# Changes to a minibinder against microsporidian thioredoxin reductase

A tyrosine on a loop marked one end of a largely helical binding site on thioredoxin reductase from Microsporidia. All structures and binding effects described here were computed, not measured.

Target sequence: MRNVVILGQGPGAYMCGIYAHTANLSPIIIKACKKSMTDFSGSEKVVGVKGIQSPEELVGLVERQSKNMGIEVREEEILNISKKQNHFEIETNTGTHETRSLVIDSKDLEKKYRPLLGGRGVFYVSDKAPYREAIILASAGCKVSFDVKEFIDAINQ

Starting binder: NRYEKYKKAIDELLKLAIEAFELYIKGDEESKKKMKEVMKKIIKLQNFLFKELGIFEVMKEEDVD

Backbone model:
């Protein structure tokens, strides 16, 4: 049973993972690796960041930082996500993950699963990000990590 | 406390990132000037947060165009 599983491969997912890791939540990031599902915003630009010409370069930087910190990053295809009584079950092409909370930073997964998972213990980076801009998404991911920490602390009481 | 300090810094970072992007898409000369000042604030907050968390520095203030 995990504290949090983060689904996505955009800057919001990685920043959420970094902050959750520093909060001792032992996060895992699952890159949902279909090509259409890997592109967090193909059309968005990174505003004013020297040395980074694209969202892909920023994502590469934060992914490398996540791995350097020892965060588990897995490339797996999501087959199904289900809500159980007190947790979530994520079925992938390599097995099953069980988690108390779930973070989603993927347009396709959000569209499919938001109607199905209810509102408790699942968090969407898009709820904090009014624009699909890389810095905004990264900042939104940081905010989501604090919501996750508060949720996990509450259920541990 | 450090938790509340980080939470407030992240809230401000997101607010500034939204403001900078809205100025970017507006695009007139006055907006471009204001955007550069907002980006300097963003960089200060990012550098503060990354230093506290041991994350590599992403950008310097002098790098703002």
């Amino acid at each position: 049973m995990r504290n949090v599983v983060i689904l996505g491969q955009g800057p919001g997912a990685y920043m959420c993972g970094i902050y959750a890791h520093t909060a001792n939540l032992s996060p895992i990031i699952i890159k949902a690796c279909k090509k259409s599902m890997t592109d967090f915003s193909g059309s968005e630009k990174v505003v004013g960041v020297k040395g980074i010409q694209s969202p892909e370069e920023l994502v590469g930087l934060v992914e490398r930082q996540s791995k350097n910190m020892g965060i588990e990053v897995r490339e797996e295809e999501i087959l199904n996500i289900s809500k159980k009584q007190n947790h979530f079950e994520i079925e992938t092409n390599t097995g099953t993950h069980e988690t108390r909370s779930l973070v989603i930073d993927s347009k396709d997964l959000e569209k499919k699963y938001r109607p199905l998972l209810g509102g408790r213990g699942v968090f969407y980076v898009s709820d904090k990000a009014p624009y699909r801009e890389a810095i905004i998404l990264a900042s939104a991911g940081c905010k989501v990590s604090f919501d996750v920490k508060e949720f996990i602390d509450a259920i541990n009481q | 406390n450090r938790y509340e300090k980080y939470k407030k810094a992240i809230d401000e970072l997101l607010k500034l990132a939204i403001e900078a992007f809205e100025l970017y898409i507006k695009g007139d000369e006055e907006s471009k000037k204001k955007m550069k000042e907002v980006m300097k604030k963003i960089i200060k907050l990012q550098n503060f947060l990354f230093k506290e968390l041991g994350i590599f520095e992403v950008m310097k203030e002098e790098d703002v165009d």

The binder's first helix ran from target F146, past I136, to that tyrosine, Y131. Its second helix and trailing loop met target M15, Y19 and the V47–K50 loop. Each mutant was made from the parent, the best binder so far, and only changes that ranked higher were carried forward.

1. Y3->N/I10->A/I18->R ranked far lower than the parent. Binder Y3 had rested on target F146, I10 among target Y19, C142, K143 and F146, and I18 against target P130 and I136. Lost nonpolar packing was a plausible cause, but the mutant could not be placed reliably.

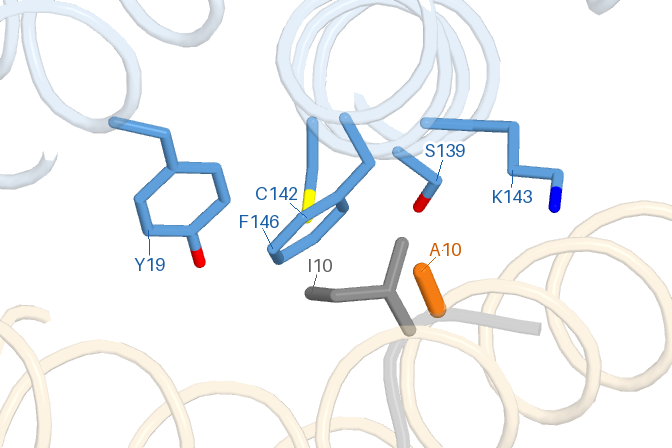
Binder I10->A near target Y19, C142 and F146, with the old side chain gray, the new one orange and target residues blue. Dashes in these pictures mark polar contacts in a single prediction; the text counts only contacts that most of the models share.

2. For I10->M/E22->I/D63->E, predicted binding was much weaker. Isoleucine could not supply binder E22's side-chain hydrogen bond to target Y131, while the other changes altered the residues facing target F146 and K50. No dependable complex emerged to show which mattered.

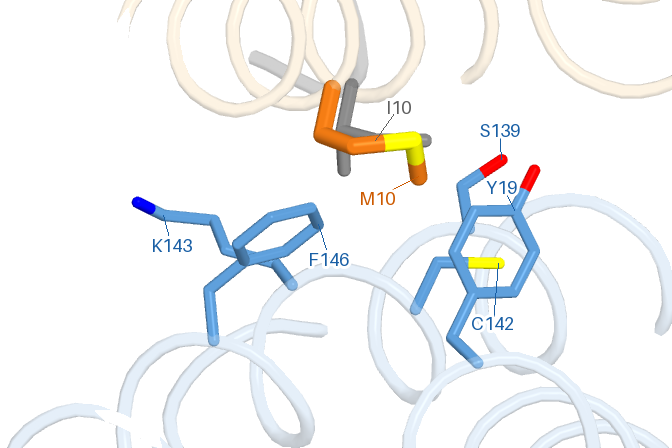
Binder I10->M beside target Y19, C142, K143 and F146.

3. F21->I had a negative predicted effect. The binder's ring had lain against target Y131, E133 and I136. A shorter, branched side chain probably covered that surface poorly, although the mutant's placement was uncertain.

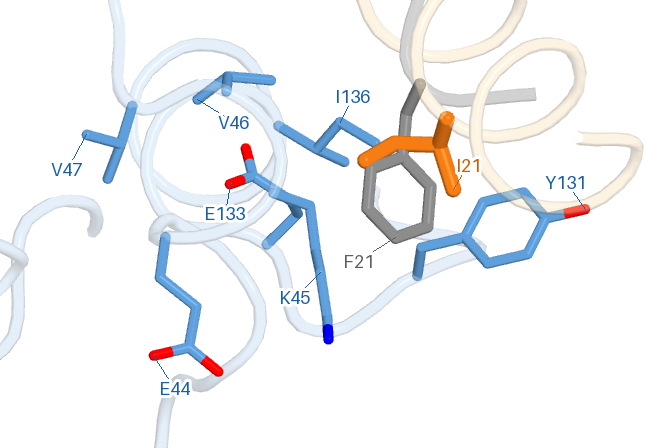
Binder F21->I near target V47, Y131, E133 and I136.

4. Y3->H/I18->M/L53->H was less likely to bind, by the model. Histidines brought more polarity to positions that had touched target F146, Y19 and T22, and a flexible methionine replaced the isoleucine by target P130 and I136. Without a trustworthy structure, the cause stayed open.

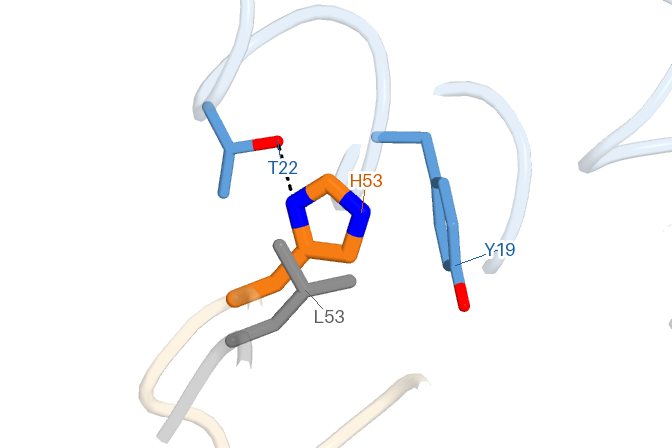
Binder L53->H with target Y19 and T22.

5. L13->S/I18->L ranked lower. Binder S13 exchanged packing against target S139 for a hydrogen bond, while L18 kept target P130 and I136 and added Y131. These gains, and a new backbone bond from binder D65 to target G48, did not explain the decline.

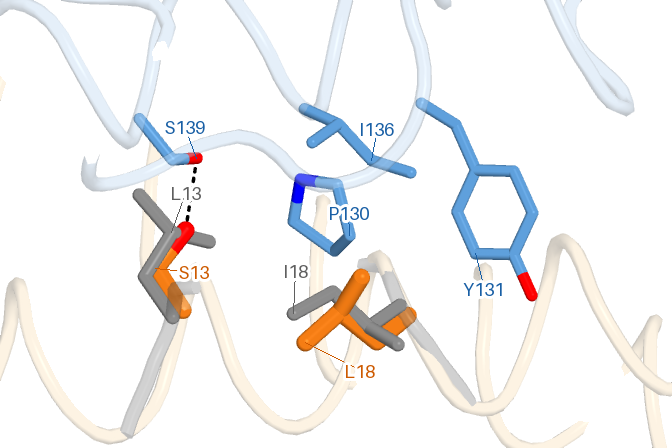
Binder I18->L and L13->S with target P130, Y131, I136 and S139.

6. With E22->M, predicted binding was weaker. Methionine still leaned on target Y131 but lost the glutamate's hydrogen bond, suggesting that this tyrosine favored a polar partner over packing alone.

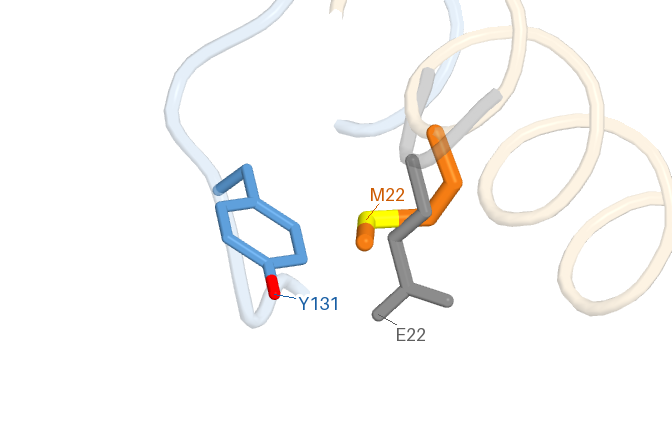
Binder E22->M beside target Y131.

7. Y6->K/L53->M ranked higher and became the parent. Binder K6 lay against target F146, which the tyrosine had only grazed, and M53 retained the leucine's contacts with target Y19 and T22. Flexible chains may have settled more easily against these rings, but neither change was tested alone.

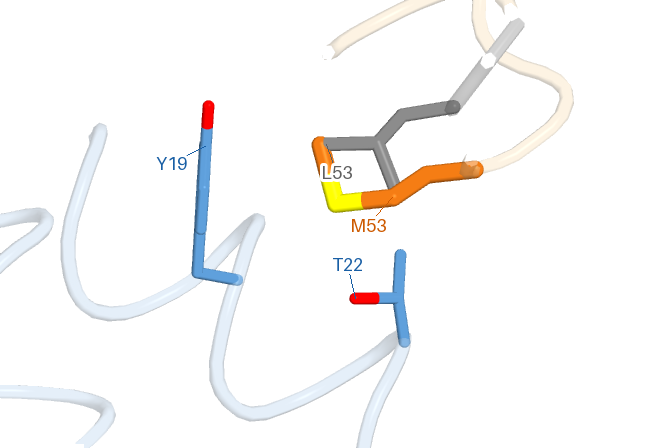
Binder L53->M with target Y19 and T22.

8. I10->N left predicted binding about unchanged. Asparagine stayed against target Y19 and F146 but gave up C142 and K143. Despite its nonpolar neighbors, this position apparently tolerated a small amide.

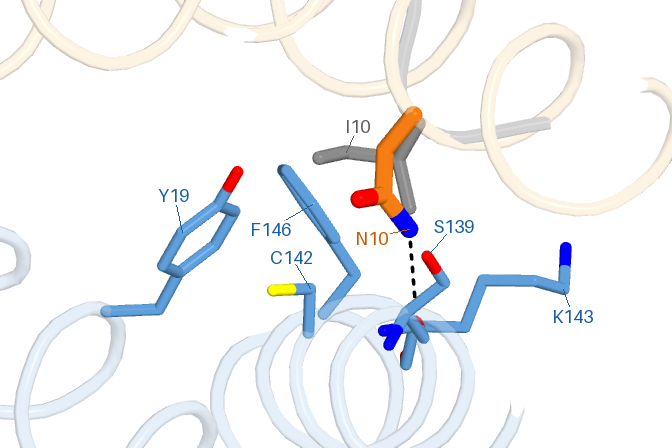
Binder I10->N among target Y19, C142, K143 and F146.

9. The predicted effect of F21->L/E22->S/F50->Y was strongly negative. Both the ring and the glutamate facing target Y131 were removed, and the residue by target M15 gained a hydroxyl. No reliable pose resulted, though mutants 3 and 6 made the first two changes likely contributors.

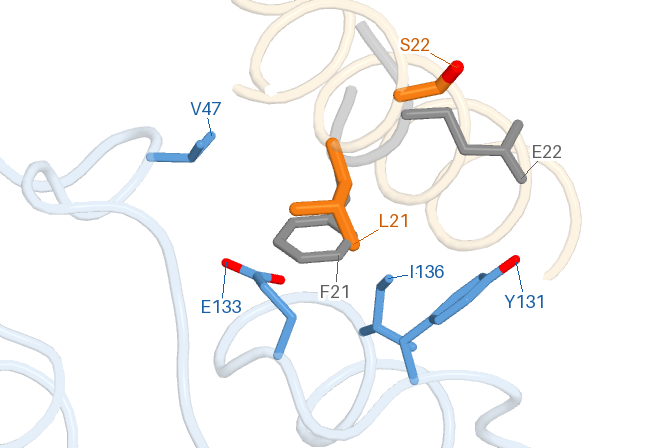
Binder F21->L and E22->S near target Y131, E133 and I136.

10. With Q46->L, predicted binding was stronger, and the change was kept. The glutamine had lacked a steady partner, and leucine only brushed target I135. Elsewhere, binder M53 gained packing with target I18 and a backbone hydrogen bond to target Q65, so leucine may have helped indirectly by seating the second helix.

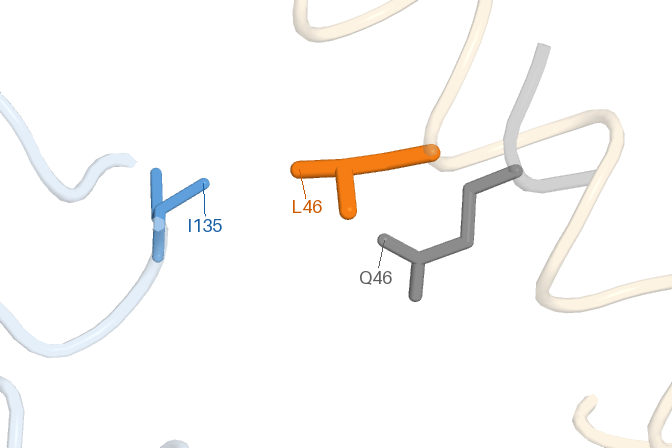
Binder Q46->L beside target I135.

11. A17->Q/I18->M was far less likely to bind, by the model. Binder A17 had sat against target I135 and I136, with I18 alongside on target P130, Y131 and I136. Glutamine may have been too large for that spot, but its effect was not isolated and the complex was uncertain.

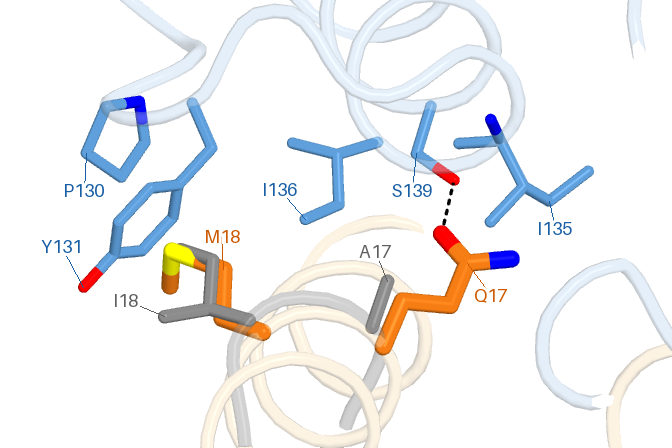
Binder A17->Q and I18->M with target P130, Y131, I135 and I136.

12. L13->R/D65->P ranked about level with the parent. Binder R13 hydrogen-bonded to target S139, while position 65 still had no lasting contact. The binder shifted, taking its A17 off target I135 and I136 and bringing its L49 onto target M15 and I135. Gains and losses may have cancelled.

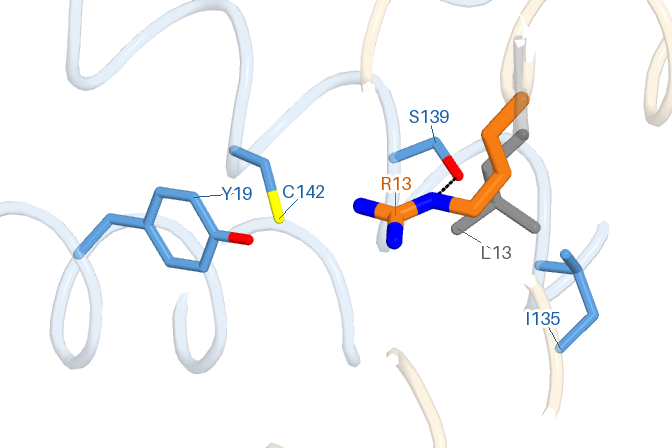
Binder L13->R near target I135, S139 and C142.

13. M35->R/M39->I/M59->E had a positive predicted effect and became the parent. Binder I39 settled against target V47, which R35 touched lightly. Binder E59 kept the packing along target G48–K50 and added a backbone-to-backbone hydrogen bond with G48, and binder Y24 bonded to the backbone of target G42. A closer fit along these loops seemed the likely benefit, though no single change could be credited.

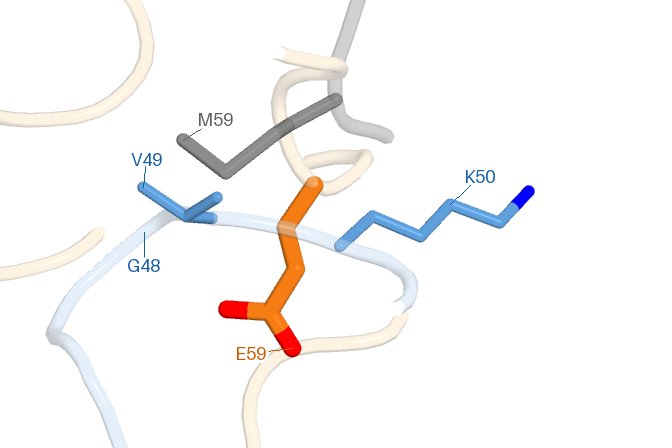
Binder M59->E along target G48, V49 and K50.

14. F21->Y was about neutral in the model. Tyrosine preserved the contacts with target S41, Y131, E133 and I136, suggesting that either aromatic ring suited this surface. Binder Y24 traded its bond to target G42 for contact with target E44.

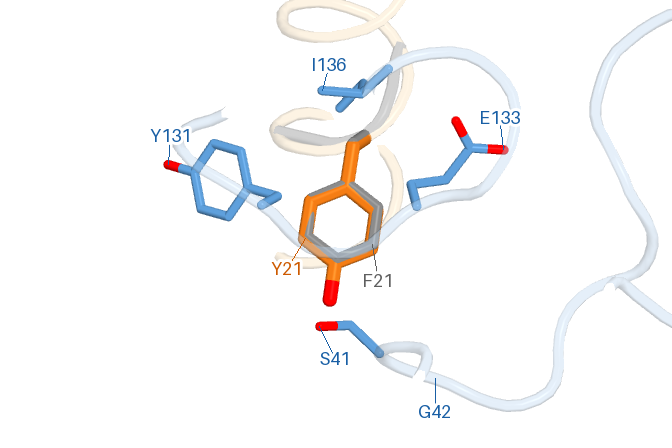
Binder F21->Y among target S41, Y131, E133 and I136.

15. For I10->W/A17->G/E57->R, predicted binding was weaker. Binder W10 reached target M15 and hydrogen-bonded to target Y19. However, G17 gave up most of the packing on target I135 and I136, and R57 lost the backbone pairing with target K50. These losses may have outweighed anything the larger ring offered.

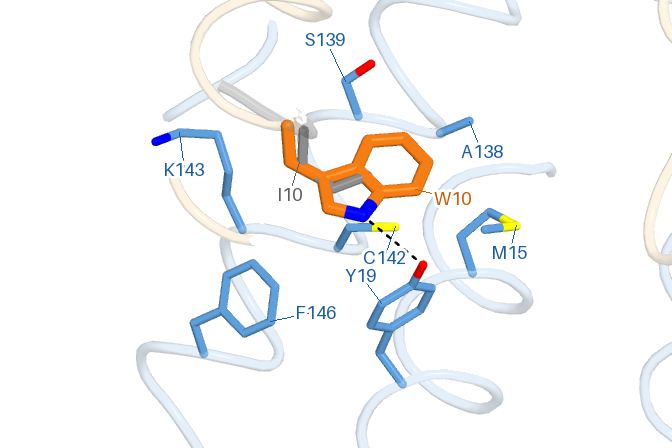
Binder I10->W with target M15, Y19, C142 and F146.

16. I10->N/M53->P ranked about the same as the parent. Binder N10 formed hydrogen bonds with target S139 and stayed against F146, perhaps offsetting its reduced packing. Proline preserved the bond to target Q65, which came from the binder's backbone and evidently did not need methionine.

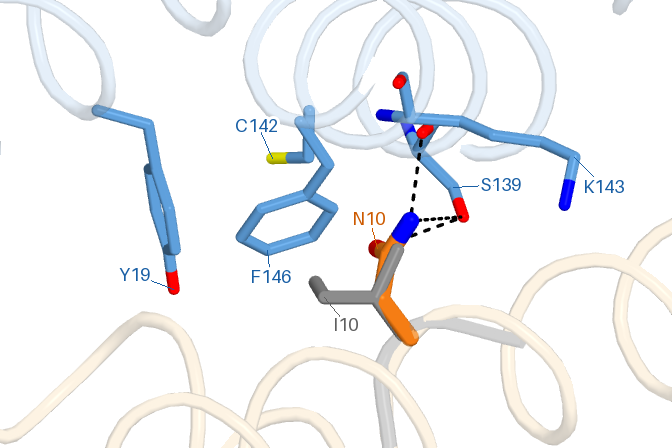
Binder I10->N near target Y19, S139 and F146.

17. I10->V/L14->I/F21->I ranked far lower. Binder V10 no longer reached target Y19, and binder positions 14, 18 and 21 all lost target I136. The branched replacements probably fitted this helix face poorly, consistent with the result for F21->I alone.

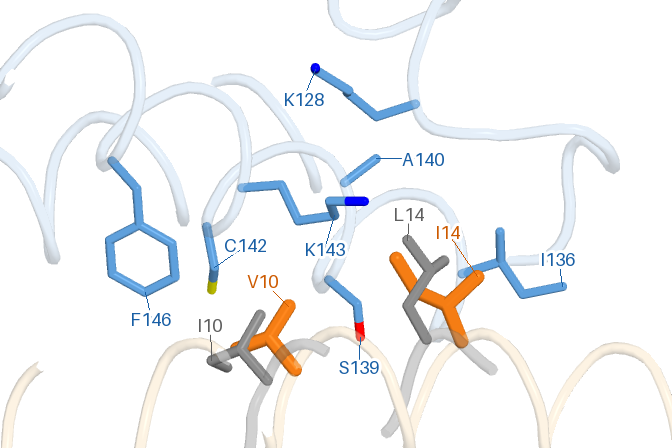
Binder I10->V and L14->I with target I136, S139, K143 and F146.

18. L13->D/F21->M/V58->Y made predicted binding much weaker. Binder D13 hydrogen-bonded to target S139 but left I135, M21 lost target S41, and Y58 remained marginal beside target G48 and K50. A short, charged side chain near target I135 and removal of the ring were both plausible costs.

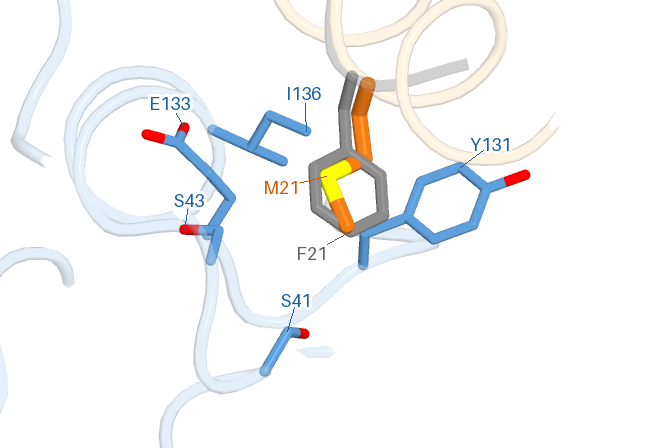
Binder F21->M near target S41, Y131, E133 and I136.

19. A20->S/F21->Y was about as likely to bind as the parent, by the model. Binder S20 only skimmed target V47, and Y21 again maintained the ring's contacts. A new salt bridge from binder E59 to target K45 came with loss of binder Y24's bond to target G42.

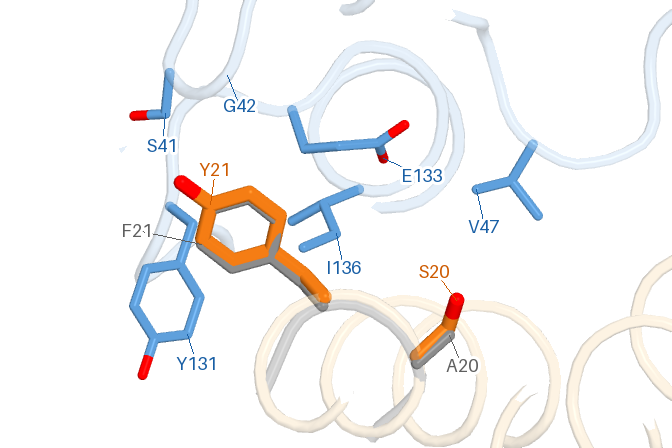
Binder F21->Y and A20->S with target S41, V47, Y131 and I136.

The best design overall was mutant 13, which ranked far higher than the start and carried Y6->K/M35->R/M39->I/Q46->L/L53->M/M59->E.

Final binder: NRYEKKKKAIDELLKLAIEAFELYIKGDEESKKKRKEVIKKIIKLLNFLFKEMGIFEVEKEEDVD

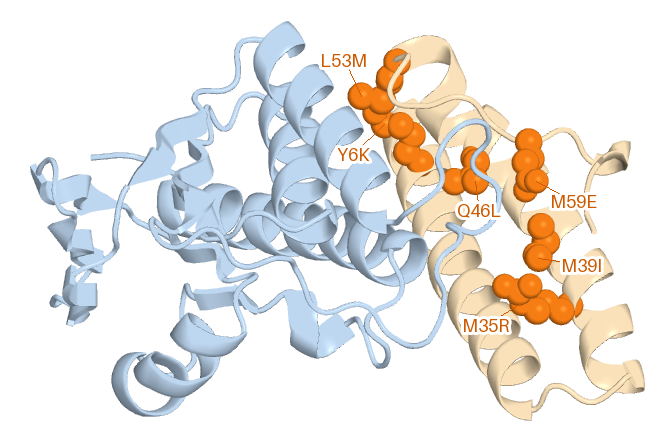
The final complex, with the target pale blue, the binder pale orange and side chains that differ from the start as orange spheres.

The predictions favored a first helix with an aromatic residue at binder position 21, phenylalanine or tyrosine, against target Y131, E133 and I136, and a glutamate at 22 to hydrogen-bond with target Y131. Single changes supported both preferences. Binder L14, a small A17 and I18 covered the surface around target I136, though the evidence for them came only from combined changes. Binder D11 paired with target K143 but was never varied. Position 10 accepted isoleucine or asparagine near target F146.

Beyond that helix, the predictions favored leucine at binder position 46 and a close fit along target V47–K50, supplied by nonpolar side chains at binder 39, 42 and 56 and backbone hydrogen bonds from 57 and 59. They disfavored nonaromatic residues at 21, loss of the hydrogen bond at 22, and combinations that enlarged or removed the side chain at 17 or put serine or aspartate at 13. A new hydrogen bond gave no predicted advantage in mutants that also gave up packing around target I135 and I136.